# Mutating a minibinder against a Salinibacter VapC toxin

The target is a VapC family toxin from a type II toxin-antitoxin system of Salinibacter sp.

Target sequence: MKLLLDTYTLIYALARPDDLKEPAQTELADPENEVFFTPANVWEIEIKVSIGKLERPATDVVRAAQSSFTELLISSAHAATAGQLPMHHRDPFDRVIIAQGQEEGCTIVTPDDKFPLYDVDVIDG

Starting binder, 90 residues: MSRSRRRRSLLGAAEEIFRRYRKGELTPEEAVELVQRVKAAFRRNPKATRRDVERLSEFLEEHAEELDEVLLIAVRFGLWRLRRLIRRAQ

Backbone model:
Amino acid sequence: MKLLLDTYTLIYALARPDDLKEPAQTELADPENEVFFTPANVWEIEIKVSIGKLERPATDVVRAAQSSFTELLISSAHAATAGQLPMHHRDPFDRVIIAQGQEEGCTIVTPDDKFPLYDVDVIDG
Amino acid sequence: MSRSRRRRSLLGAAEEIFRRYRKGELTPEEAVELVQRVKAAFRRNPKATRRDVERLSEFLEEHAEELDEVLLIAVRFGLWRLRRLIRRAQ
Repeated sequence: MKLLLDTYTLIYALARPDDLKEPAQTELADPENEVFFTPANVWEIEIKVSIGKLERPATDVVRAAQSSFTELLISSAHAATAGQLPMHHRDPFDRVIIAQGQEEGCTIVTPDDKFPLYDVDVIDG
Repeated sequence: MSRSRRRRSLLGAAEEIFRRYRKGELTPEEAVELVQRVKAAFRRNPKATRRDVERLSEFLEEHAEELDEVLLIAVRFGLWRLRRLIRRAQ
């Protein structure tokens, strides 16, 4: 199974994986699953740090994500799909993550209750 | 007189990677890559014991101040995954 992490799940997977919900813990630990992160995660973290909503240690989390998981790059197709999504979710980072999940056949690991409203598989984080 | 071949262990492999890192033979990124390759080689071996994982965790934390933060986080995550696999196998 290909797993794509939202930003919340990425941070907790690297810092406090025992705090994730059991479905997320089970699938993240399964060696048959590939775990992906996205530049959208990194972009969201860096913006939150720059506007004072997240303390700087997030930079080390980003480097750890680059070392621990596979980076799923954002394509023009992902961006176009994100722009065309129904307006259940307005957050541009989450819309890109949903689009990547749809286009790449990933199951998204997230606690966000708006993700299941889209045509994408979701695991509760 | 018998010669016993030392079998590779998860802890022994990790100790060797750490030794090379301390000597400056590895960058933090190279050390992480080697740890991930060792973990992949042992993934098929569910006989890794909880004791082996605990000993490796103790070794890691005893040397935590000597490690780059990225390496420390990556190895901690890898150990968390291994603990869960061992728990499920039991």

The site on the target is mostly helical, spanning parts of A13–E32 and T59–F69, and mixes nonpolar with polar and charged side chains. The binder faces it with helices 3 and 5. Nothing here is measured; all structures and outcomes are predictions. Each candidate mutates the binder and is compared with the working design, the best so far.

## F77I and R81E

In helix 5, F77 rests against target A13 and F69, while R81 hydrogen-bonds to the target's L28 backbone and touches A29. What the pair does, basically, is reduce predicted binding. No reliable pose emerges. Losing the ring or reversing the charge could be responsible, and neither mutation is kept.

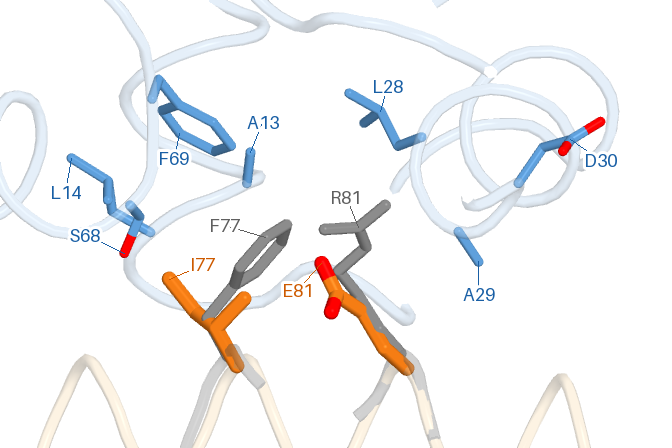
F77I and R81E near target A13, L28, A29 and F69, with old side chains gray, new ones orange and target residues blue. Dashes in these pictures mark polar contacts in a single prediction; the text follows the consensus of the predictions, so the two can differ.

## K39A

K39, in helix 3, makes no lasting contact with the target. Following K39A, the modelled complex shows improved binding, and this becomes the working design. Alanine makes no lasting contact either, and binder R43 loses its hydrogen bond to the target's P31 backbone. The contacts do not explain the gain.

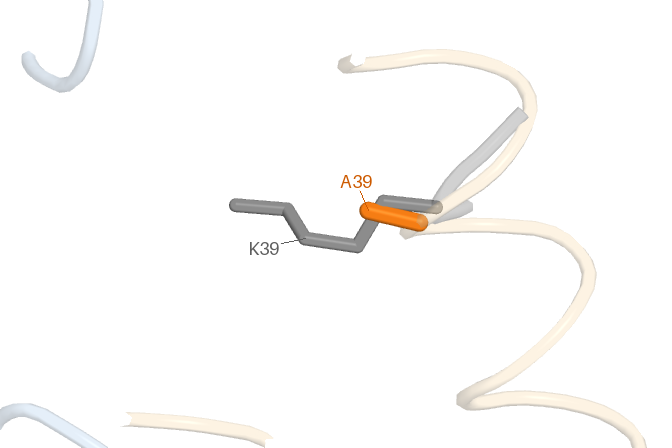
K39A, with no target residue close enough to draw.

## D68A and I73K

Loop residue D68 forms a salt bridge with target R63, and I73 in helix 5 lies against target T59 and A64. Predicted affinity falls far below that of the working design, and the pair is dropped. The binder has no dependable placement. Removing an acid and adding a lysine near target R63 may be electrostatically costly, though the effects are not separated.

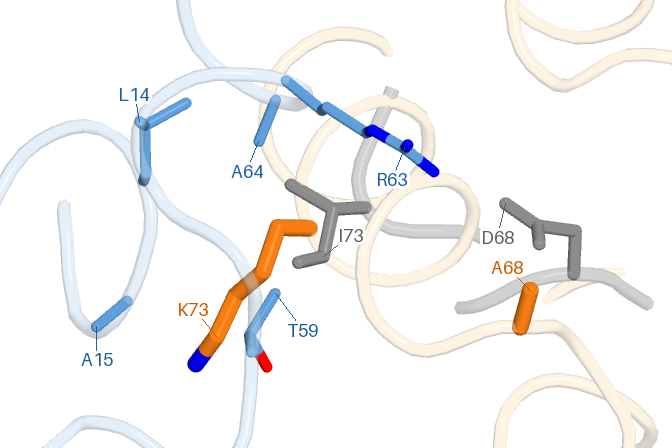
D68A and I73K near target L14, T59, R63 and A64.

## E29F and R84H

E29 in helix 3 pairs with target R63. R84 in helix 5 forms a salt bridge with target E22, hydrogen-bonds to Q25 and leans on Q25 and A29. Carrying both mutations, the binder is predicted to be weaker than the working design, which stays. F29 finds no stable contact, H84 keeps only the packing, and binder Q36, R43 and F77 also lose contacts. Neither mutation can be blamed alone.

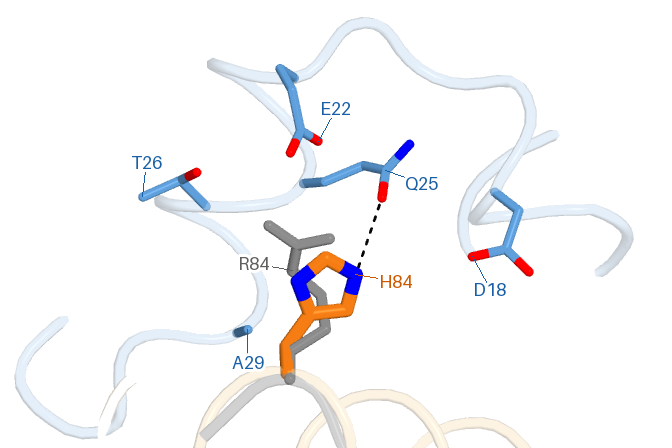
R84H beside target E22, Q25 and A29.

## D68E

This lengthens the loop aspartate that pairs with target R63. What D68E does is sharply reduce predicted binding, so aspartate stays. The complex has no trustworthy pose. Since the charge is conserved, the loop may depend on the shorter side chain's geometry.

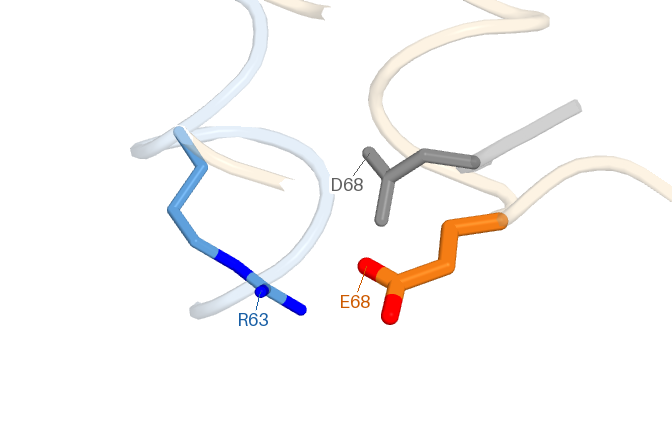
D68E beside target R63.

## D52E

D52 sits in helix 4 without a persistent target contact. Following D52E, the complex shows essentially unchanged computed binding. Glutamate also finds no partner, which probably explains the indifference. It is not carried forward.

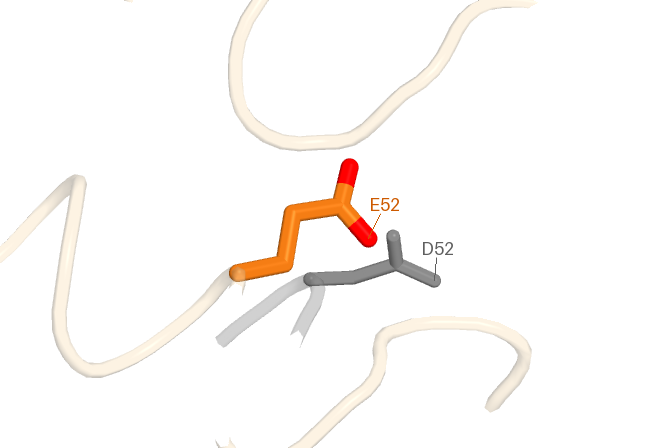
D52E, with no target residue within drawing range.

## I73S

I73 presses against target T59 and A64. With serine there, predicted affinity is diminished, and isoleucine remains. S73 only grazes target L14, T59 and A64, and binder E69 loses its hold on T59. A small polar group likely fills this space poorly.

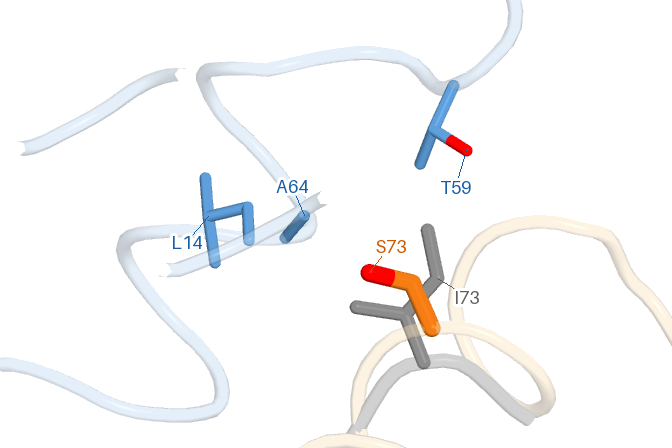
I73S among target L14, T59 and A64.

## E69N

E69, early in helix 5, touches and hydrogen-bonds to target T59. Carrying E69N, the binder is expected to bind much like the working design, which stands. Asparagine switches to target D60. Binder V70 gains packing, Q36 trades target S67 for S68, and binder I73 leaves target T59. The salt bridge from binder D68 also disappears, so gains and losses may cancel.

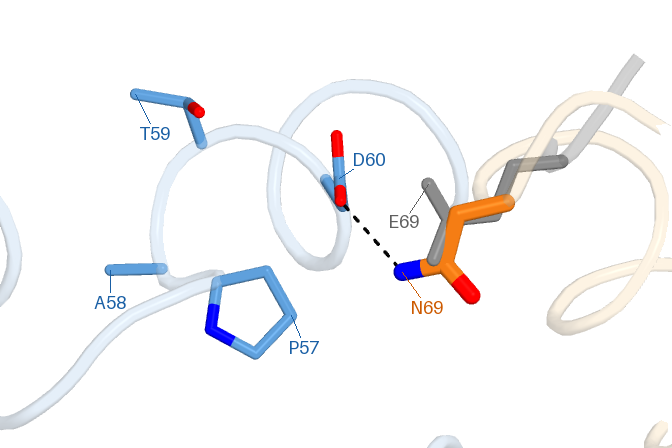
E69N near target T59 and D60.

## E69S and W80F

E69 bonds to target T59. Farther along helix 5, W80 covers target P17, Q25, L28 and A29 and hydrogen-bonds to D18. What these mutations do together is boost predicted binding, and both enter the working design. S69 preserves the T59 interactions, F80 sits against target P17, D18 and Q25, and binder I73 reaches target L14. Smaller side chains may seat the helix better, but the credit cannot be divided.

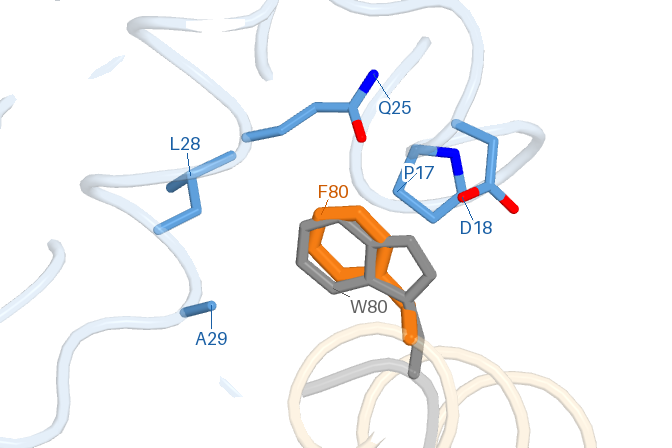
W80F beside target P17, D18, Q25, L28 and A29.

## I73T

I73 now contacts target L14 and T59. Following I73T, the modelled complex shows impaired binding, and the mutation is discarded. Threonine meets target L14 and A64, and binder R83 gains a salt bridge to target D18. As with serine, the likely cost is lost nonpolar bulk, even though threonine keeps the branching.

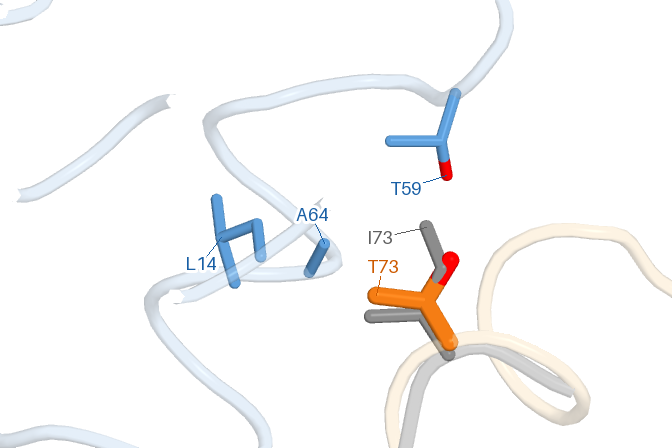
I73T among target L14, T59 and A64.

## R84V

R84 pairs with target E22, hydrogen-bonds to Q25 and T26, and lies along Q25 and A29. Predicted affinity improves greatly, and R84V joins the working design. Valine gives up the polar bonds but keeps the packing. Binder R83 now pairs with target D18 and binder L85 reaches target A29, while binder I73 leaves target L14. A compact nonpolar group may fit this helical surface better, without the cost of immobilizing a long, charged chain.

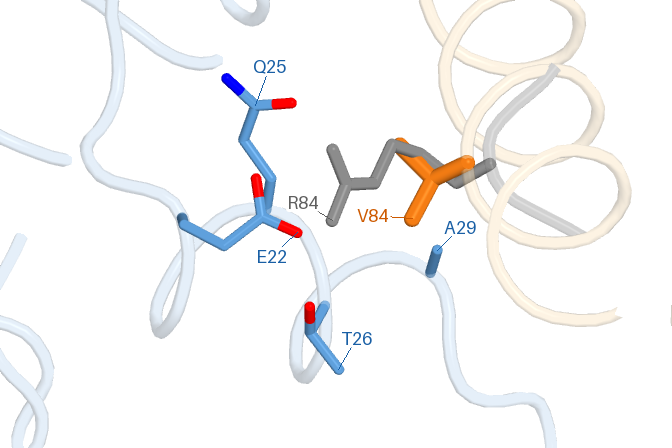
R84V facing target E22, Q25, T26 and A29.

## A40K

A40 in helix 3 has no regular partner on the target. Carrying A40K, the binder is predicted to bind about as well as before. Lysine likewise stays unengaged, so its charge probably adds little. Alanine is retained.

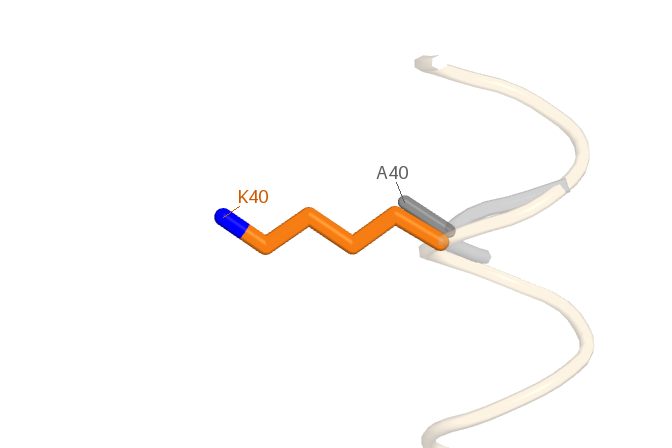
A40K, with no target residue near enough to show.

## F77Y

F77 nestles among target A13, P17, S68 and F69. What F77Y does is lower computed binding, so phenylalanine stays. Tyrosine touches the same residues, leaving the loss unexplained by contacts alone. Its hydroxyl may be costly to bury in this largely nonpolar patch.

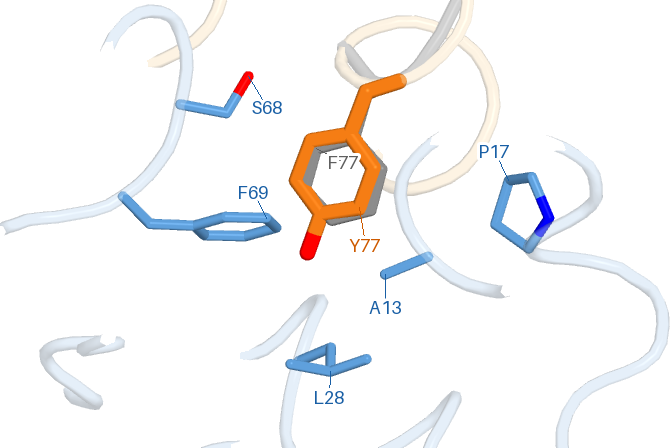
F77Y among target A13, P17, S68 and F69.

## A74V

A74 in helix 5 only brushes target S67 and S68. Following A74V, the complex shows about the same predicted binding, and the mutation is not adopted. Valine reaches target A64. Binder Q36 gains hydrogen bonds and S69 switches partners, while V32 loses packing and D68 its salt bridge. The added bulk seems merely to redistribute contacts.

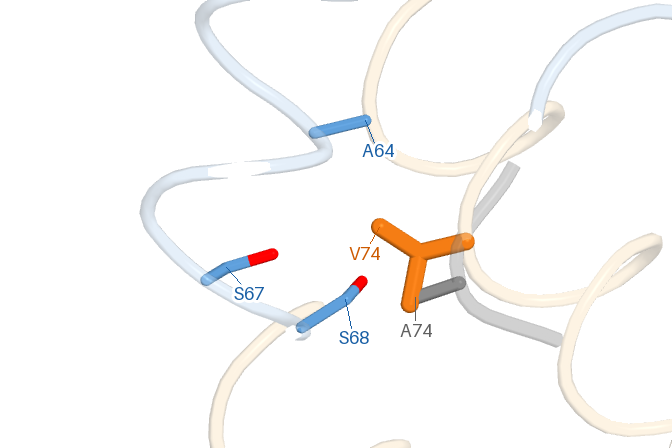
A74V near target A64, S67 and S68.

## R87N

R87, late in helix 5, skims target E22 and Q25. With asparagine, predicted affinity is roughly retained, and the working design stands. N87 makes no sustained contact, suggesting that the arginine's glancing ones contribute little.

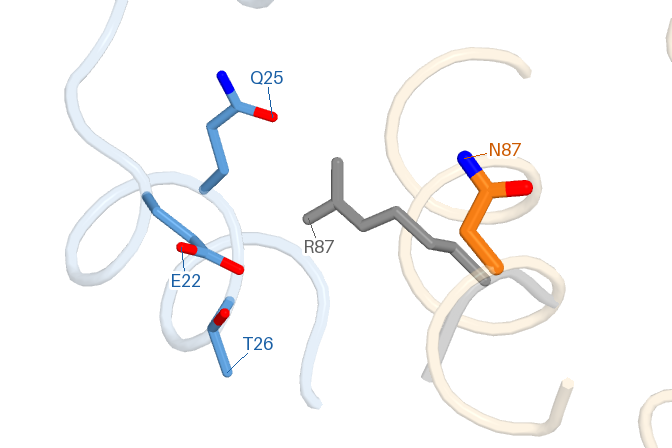
R87N near target E22, Q25 and T26.

## V70L and R87L

V70 in helix 5 fits against target R63 and A64, while R87 lightly touches target E22 and Q25. Carrying both leucines, the binder is predicted to be far weaker, and neither is kept. L70 holds only target R63, and L87 has no steady partner. Binder D68 loses its salt bridge and S69 its packing against target T59. Crowding at position 70 is plausible given the tolerance of R87N, but V70L is not tested alone.

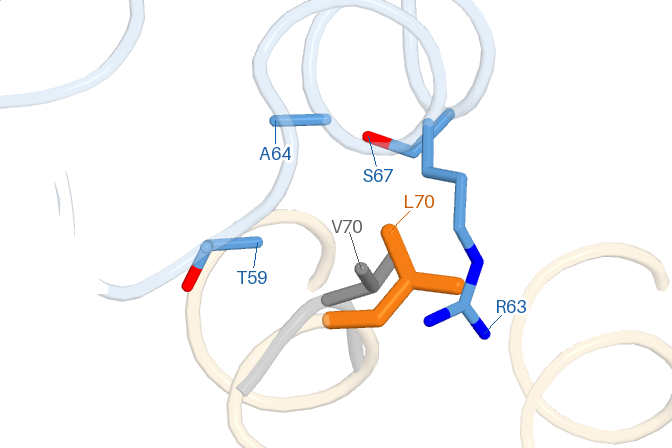
V70L beside target T59, R63, A64 and S67.

## R43K

R43 in helix 3 lies against target P31. With lysine, predicted affinity is greatly diminished, so arginine remains. K43 scarcely reaches P31, and binder V32 loses target S67, although binder I73 gains target L14 and A64. Arginine's flat guanidinium group may give the proline a surface that lysine cannot, helping position the helix.

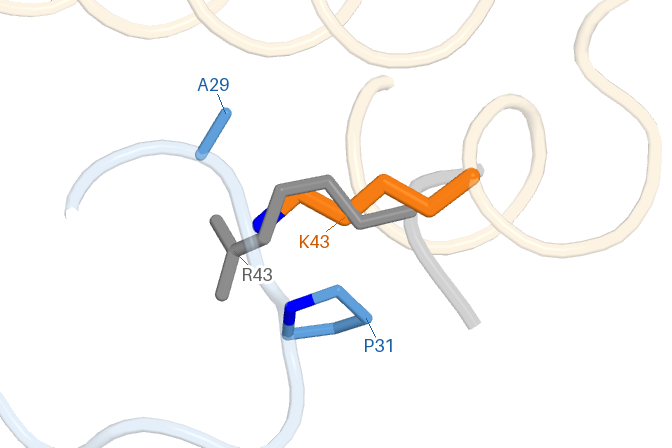
R43K near target A29 and P31.

## F77Y and R88K

F77 contacts target A13, P17, S68 and F69, and R88, late in helix 5, rests on target T26. What the pair does is reduce predicted binding, and it is set aside. Both new residues keep those partners. Because F77Y is unfavorable alone, its hydroxyl could account for the loss; the effect of R88K is unresolved.

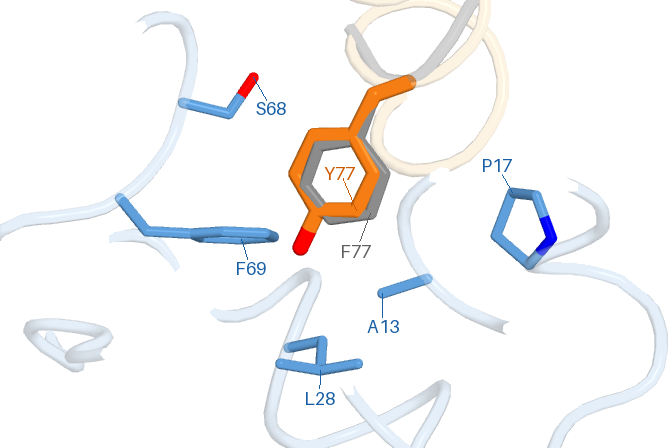
F77Y with target A13, P17, L28, S68 and F69.

## The design with K39A, E69S, W80F and R84V

The best design overall carries these four mutations. It is predicted to bind far better than the start, and its interface is modelled with confidence.

Final sequence: MSRSRRRRSLLGAAEEIFRRYRKGELTPEEAVELVQRVAAAFRRNPKATRRDVERLSEFLEEHAEELDSVLLIAVRFGLFRLRVLIRRAQ

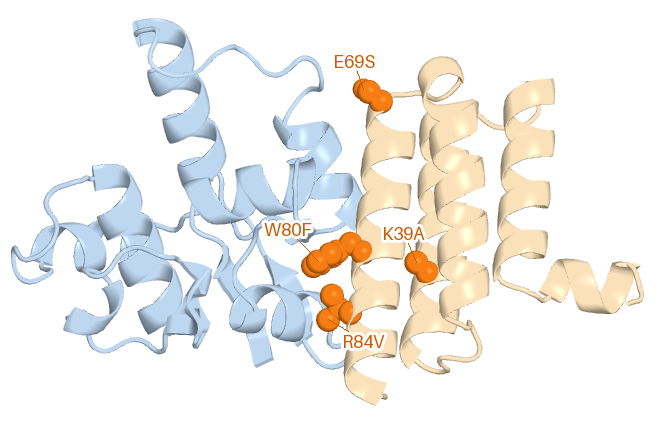
The whole final complex, with the target pale blue, the binder pale orange and side chains that differ from the start as orange spheres.

## What this target wants from a binder

The predictions favor a closely fitted, largely nonpolar face on binder helix 5. Its core is isoleucine at 73 near target T59, phenylalanine at 77 against target A13, P17 and F69, and valine at 84 against target Q25 and A29. Binder V70 is worth preserving, while S69 and F80 are supported only as a pair.

Around that face, the predictions favor binder R43 against target P31 and binder D68 beside target R63. The aspartate's shape may matter more than its salt bridge, which some candidates lose without penalty. The final model also has salt bridges from binder E29, R44 and R83 to target R63, E32 and D18, respectively, and hydrogen bonds from binder Q36 and R81 to the target backbone, though none is tested in isolation. Alanine at binder position 39 helps for no evident reason, and the single mutations at 40, 52, 69, 74 and 87 change little.

The predictions disfavor polar residues at binder position 73, tyrosine at 77 and possibly extra bulk at 70. Conserving charge is no safeguard: glutamate at 68 and lysine at 43 each bring a large predicted loss.